The starting design is a 64-residue minibinder that lays its first strand along a strand of its target, a UBC core domain-containing protein from rosids.

Target sequence: MEISEHSVQKKSAPSGSKTDWEGGYFPLTLNFSEEYPSKPPKCKFPNGFFHPNVYPSGIVCLSILSERGGWRPSITVKQILVGIQDLLDQPNATDAAQTEGHQLYVSNPNEYRKRVQQQVLQYPQSL

Starting binder sequence: QVTIPATARFDPANERITVLFPMAGGRVAVVELKTGPDVSEEENREHDREAAEALRQLFREARQ

Every structure and outcome here comes from a computational prediction rather than a measurement, and real binding may differ.

Backbone hydrogen bonds join binder V2, I4, A6 and A8 to target F32, L30, L28 and F26, respectively. This alignment of one strand against another is called the register. Nearby, binder F10 rests on target I84, Q85 and L88, while binder I17 meets L81, V82 and Q85 of the same target helix. The binder's own helix hydrogen bonds to target K78 through N44 and H47 and to target T76 through D48, and its L55 and F59 cover target F32.

Each trial makes a swap in the parent sequence, meaning the best design so far, and is judged against it.

What is your call on V19A: keep, cut, or indifferent?

Prediction: Cut; modelled binding worsens. Binder V19, on the second strand, only grazes target L81, and alanine does the same, although the binder shifts on the target. That faint contact does little to explain the loss. Valine suits strands better than alanine and fills more space, so it may be supporting the binder's own fold.

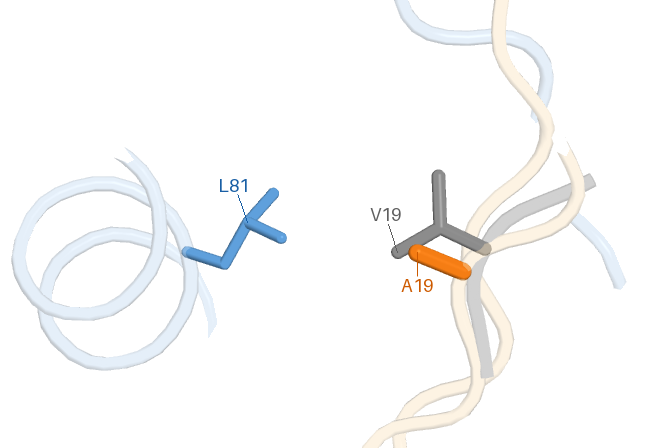
V19A beside target L81, with the old side chain in gray, the new one in orange and the target's residues in blue. The close-ups each come from a single predicted structure, whose polar contacts are dashed; only those that persist from model to model count as bonds in the text.

Is A6S harmful or helpful to the complex with the target?

Prediction: Very harmful to expected binding. Binder A6 lies within the first strand, its backbone bonded to target L28. With serine there, the binder has no reliable placement, so the new contacts cannot be read. One possible reason is that a hydroxyl is costly to bury between paired strands unless it finds a hydrogen-bonding partner.

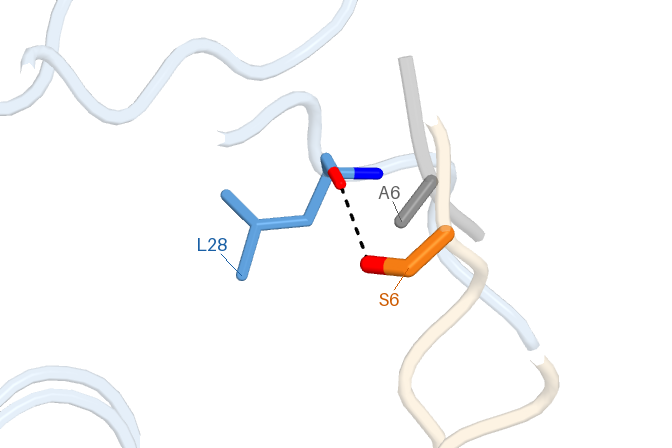
A6S shown with target L28.

Can you determine whether binding rises after I17V?

Prediction: No, computed binding falls. From the binder's second strand, isoleucine spans target L81, V82 and Q85, whereas valine, one carbon smaller, holds on to L81 alone. Binder T35 gains contact with target V82 and a hydrogen bond to target Q85, but this apparently does not make up for the lost reach. Isoleucine stays.

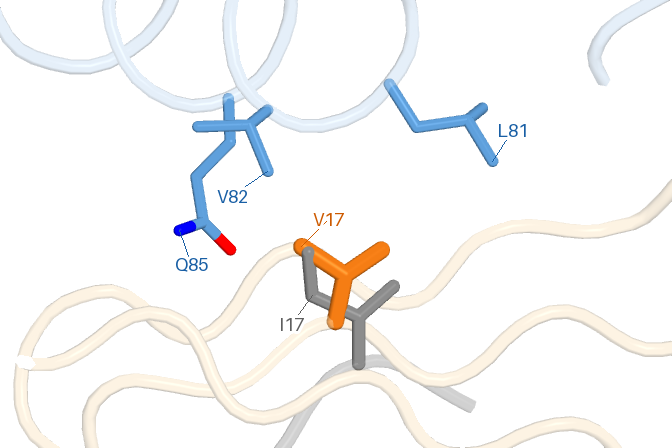
I17V with target L81, V82 and Q85.

How would you call E15K: keep, cut, or indifferent?

Prediction: Indifferent; expected binding is about flat. Binder E15, on the second strand, just brushes target S15 and G16. Lysine finds no lasting partner, and the binder settles in a somewhat different position. Reversing the charge probably matters little because neither side chain engages the target much. The parent sequence is unchanged.

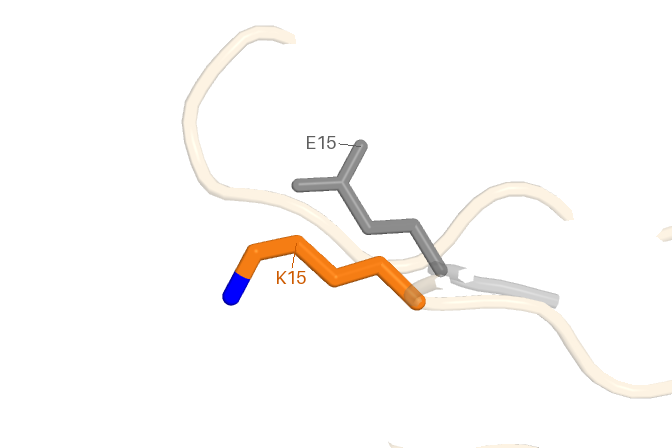
E15K, with the old binder laid onto the new pose and no target residue near enough to draw.

Does F10T harm or help the complex?

Prediction: It harms the modelled complex badly. Binder F10, late in the first strand, presses its ring against target I84, Q85 and L88. With threonine, no dependable arrangement of the two proteins emerges. A short, partly polar side chain probably cannot cover this largely hydrophobic patch.

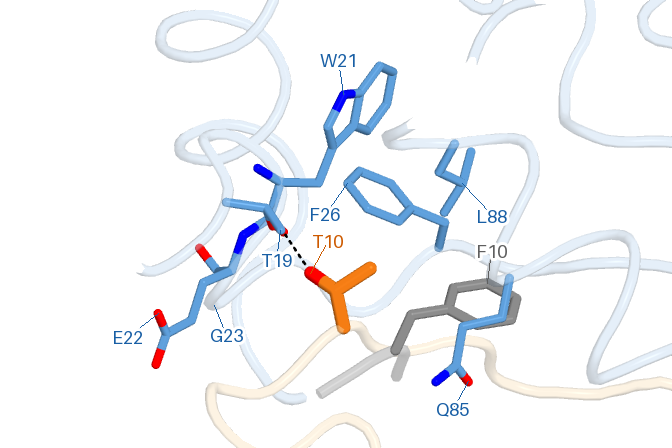
F10T among target T19, W21, E22, G23, F26, Q85 and L88.

Does binding rise after F10L?

Prediction: Yes, computed binding rises sharply. Where phenylalanine lay against target I84, Q85 and L88, leucine contacts target F45 and forms a backbone hydrogen bond with target F26.

The whole strand has slid by two residues. Binder I4 now pairs with target F32 instead of L30, binder A6 with target L30, and binder A8 with target L28. Binder V2 moves on to target E34, and binder T3 gives up its hydrogen bond to target N31. Side chains alternate between the faces of a strand, so a slide of two leaves each on its original face. Leucine, hydrophobic but less bulky than phenylalanine, seems to permit a better-fitting register. F10L enters the parent sequence.

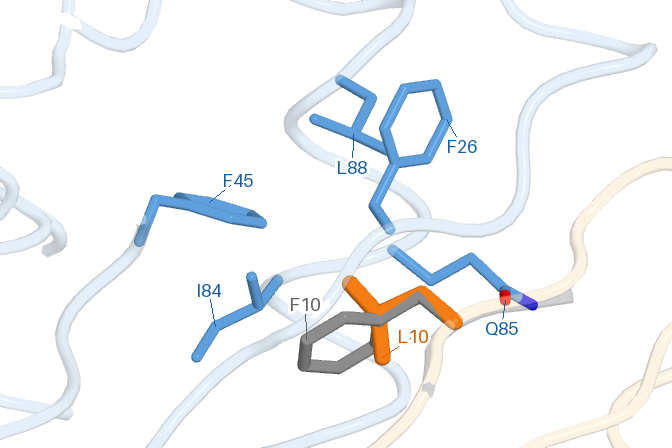
F10L with target F26, F45, I84, Q85 and L88, the old binder laid onto the new pose.

Keep, cut, or indifferent: where does A13G belong?

Prediction: Indifferent; modelled binding hardly moves. Binder A13 sits in a loop against target E22, and removing its methyl group leaves only a glancing contact. Its neighbor P12 meanwhile gains contact with target W21. The loss and gain may offset each other, and alanine is retained.

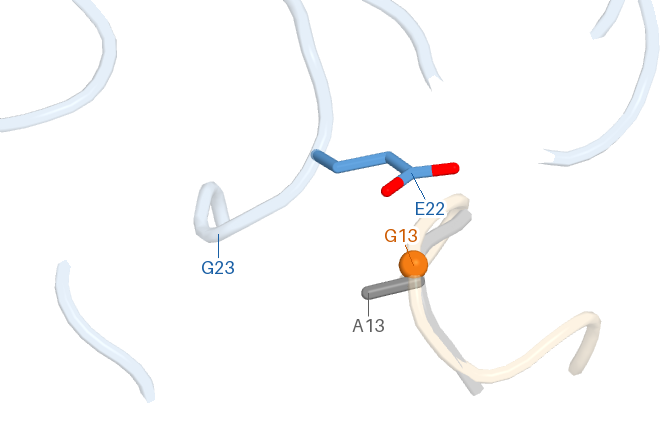
A13G next to target E22 and G23.

Is T18W harmful or helpful at this interface?

Prediction: Harmful, with a large drop in expected binding. Binder T18, on the second strand, lightly touches target Y25, while tryptophan makes no consistent contact with the target. Elsewhere, target Q85 loses both its packing with binder P12 and its hydrogen bond with binder T35. The bulky ring may disturb how the binder seats, which would explain so much damage from a position with so little direct contact.

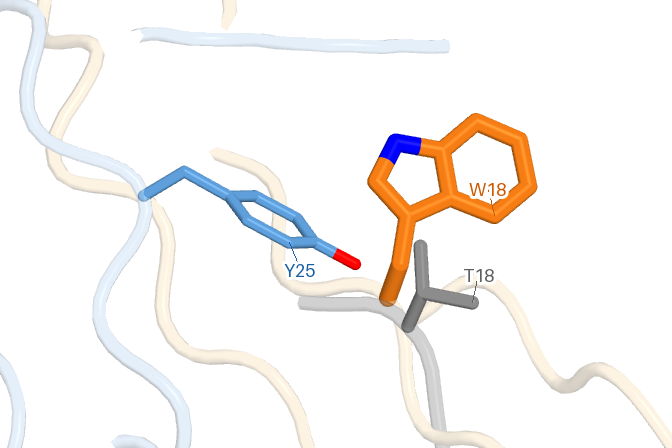
T18W shown with target Y25.

Can you tell whether binding rises after A8V?

Prediction: No, it falls steeply in the model. Binder A8 pairs with the backbone of target L28 and tucks its methyl against target L81. Valine instead pairs with target F26 and leans on target L28. The strand has returned to its starting register, with binder V2, T3 and I4 again bonded to target F32, N31 and L30. The likely reading is that the space beside target L81 is too tight for a branched side chain.

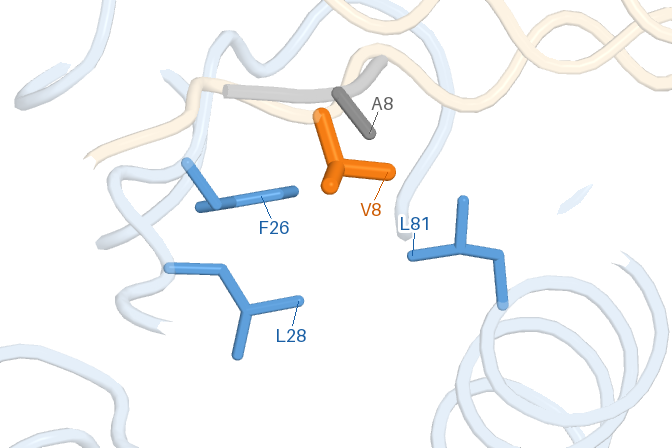
A8V with target F26, L28 and L81, the old binder laid onto the new pose.

What is your verdict on L10H: keep, cut, or indifferent?

Prediction: Cut; expected binding worsens greatly. Binder L10 supplies a backbone bond to target F26 and a nonpolar contact with target F45, whereas the histidine variant cannot be placed with any certainty. Together with the earlier threonine and phenylalanine results, this suggests that the site tolerates polarity poorly and prefers leucine's shape to a ring.

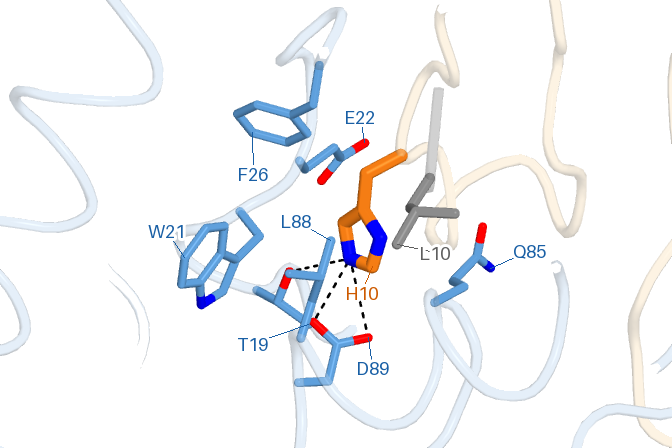
L10H among target T19, W21, E22, F26, Q85, L88 and D89, the old binder laid onto the new pose.

Would R9L harm or help the complex with the target?

Prediction: Neither; the computed effect is roughly neutral. Binder R9, on the first strand, lies across target Y25 and P27, and leucine does likewise. Farther away, binder F59 loses contact with target Y36. Arginine's charge appears dispensable here, perhaps because the hydrocarbon part of its side chain does the packing. The parent sequence retains R9.

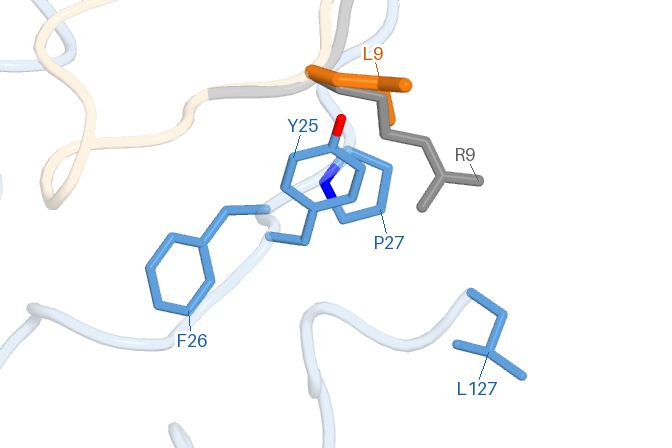
R9L with target Y25, F26, P27 and L127.

Does binding go up after A8I?

Prediction: No, modelled binding goes far down. Isoleucine gives up alanine's backbone bond to target L28 and its contact with target L81, pairing with target F26 and reaching target F45 instead. These are the partners binder L10 has in the parent sequence, and the strand has again slipped to its starting register. As with valine, the extra bulk seems unable to fit where alanine sits.

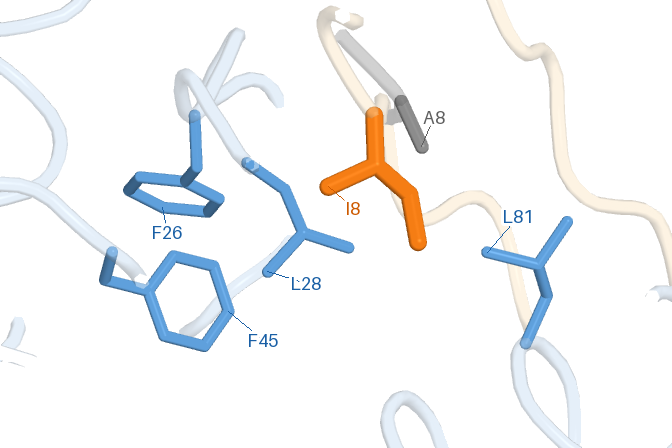
A8I with target F26, L28, F45 and L81, the old binder laid onto the new pose.

What call would you make on P5S: keep, cut, or indifferent?

Prediction: Keep; computed binding improves. Binder P5 only skims target L30 and N31. Serine makes a hydrogen bond to target N31, and the adjacent binder I4 now packs against target F32. Proline also restricts the backbone and lacks an amide hydrogen, so the gain could come from a more regular first strand as well as from the new bond. P5S joins F10L in the parent sequence.

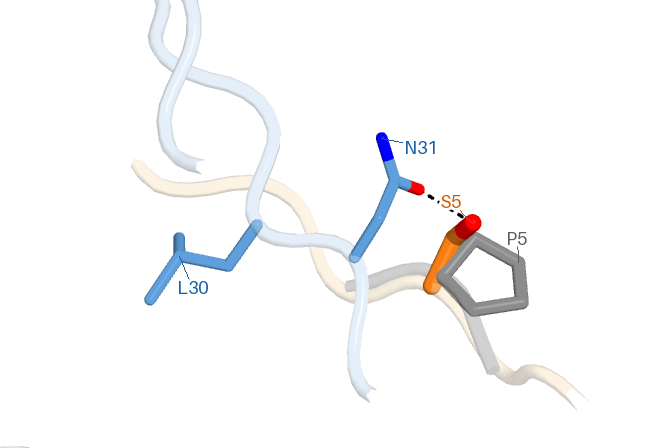
P5S beside target L30 and N31.

Is E32P harmful or helpful to the complex?

Prediction: Harmful; expected binding weakens. Neither glutamate nor proline at this position on the binder's third strand keeps any regular contact with the target, yet binder I4 loses its packing against target F32. The effect is presumably indirect: proline can interrupt a sheet's hydrogen bonding and may distort the scaffold that presents the first strand.

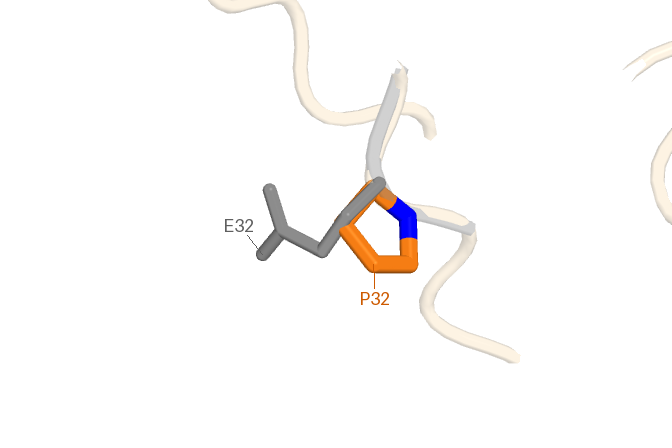
E32P, with no target residue close enough to be drawn.

Can you determine whether binding rises with F59H?

Prediction: No, modelled binding falls. From the binder's helix, F59 nestles against target F32, S33 and Y36. Histidine manages only a light touch on target S33, and the packing between binder I4 and target F32 disappears too. A smaller, more polar ring seems a poorer partner for this aromatic patch, and phenylalanine remains.

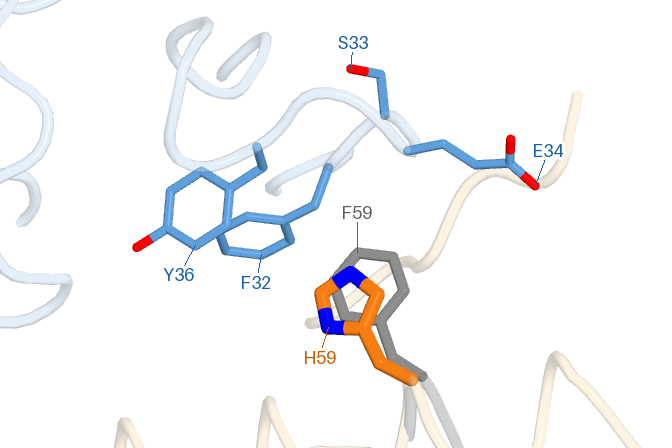
F59H with target F32, S33, E34 and Y36.

How do you call R9I: keep, cut, or indifferent?

Prediction: Keep; expected binding improves. Isoleucine rests on target Y25 and P27 just as arginine does, so the contacts do not explain the gain. Nor does hydrophobicity alone, since leucine is neutral here. Isoleucine branches close to the backbone, which favors a strand and may steady this one, although leucine is tested without P5S and the comparison is imperfect. R9I is carried forward.

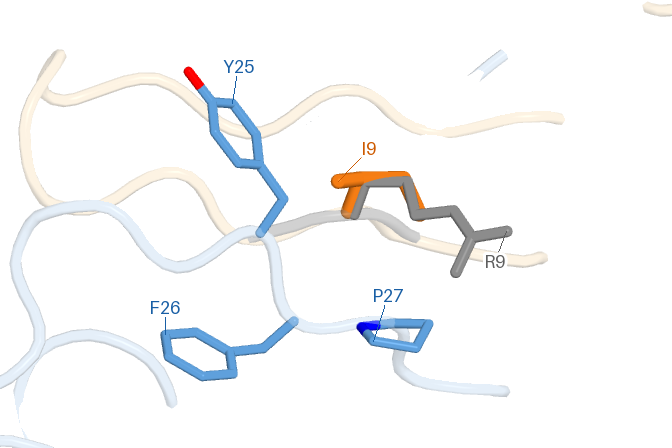
R9I with target Y25, F26 and P27.

The best design overall is P5S/R9I/F10L, which is predicted to bind far better than the start and has a confidently modelled interface.

Final binder sequence: QVTISATAILDPANERITVLFPMAGGRVAVVELKTGPDVSEEENREHDREAAEALRQLFREARQ

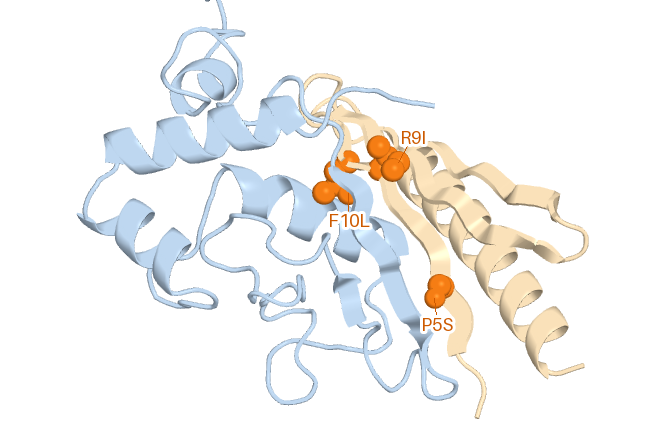
The whole final complex, with the target in pale blue, the binder in pale orange and the side chains that differ from the start as orange spheres.

Against this target, the predictions favor a binder strand in a particular register, with binder positions 2, 4, 6, 8 and 10 bonded to the backbone of target E34, F32, L30, L28 and F26. That register goes with leucine at binder position 10, against target F45 and Q85, and a small alanine at position 8, against target L81. On the strand's other face, they favor serine at binder position 5 to hydrogen bond with target N31, and isoleucine at position 9 over target Y25 and P27.

Around the strand, the preferred design keeps hydrophobic side chains with enough reach: binder I17 on target L81 and Q85, and binder F59 on target F32 and S33. It also retains hydrogen bonds from binder T35 to target Q85, from binder N44 and H47 to target K78, and from binder D48 to target T76, though no swap tests these directly.

Within the binder, the predictions argue against branched bulk at position 8, polar replacements at 10 or 59, and, at least in the starting register, serine at 6 or smaller residues at 17 and 19. They also disfavor tryptophan at 18 and proline at 32, which suggests that the supporting sheet needs preserving even where it scarcely meets the target.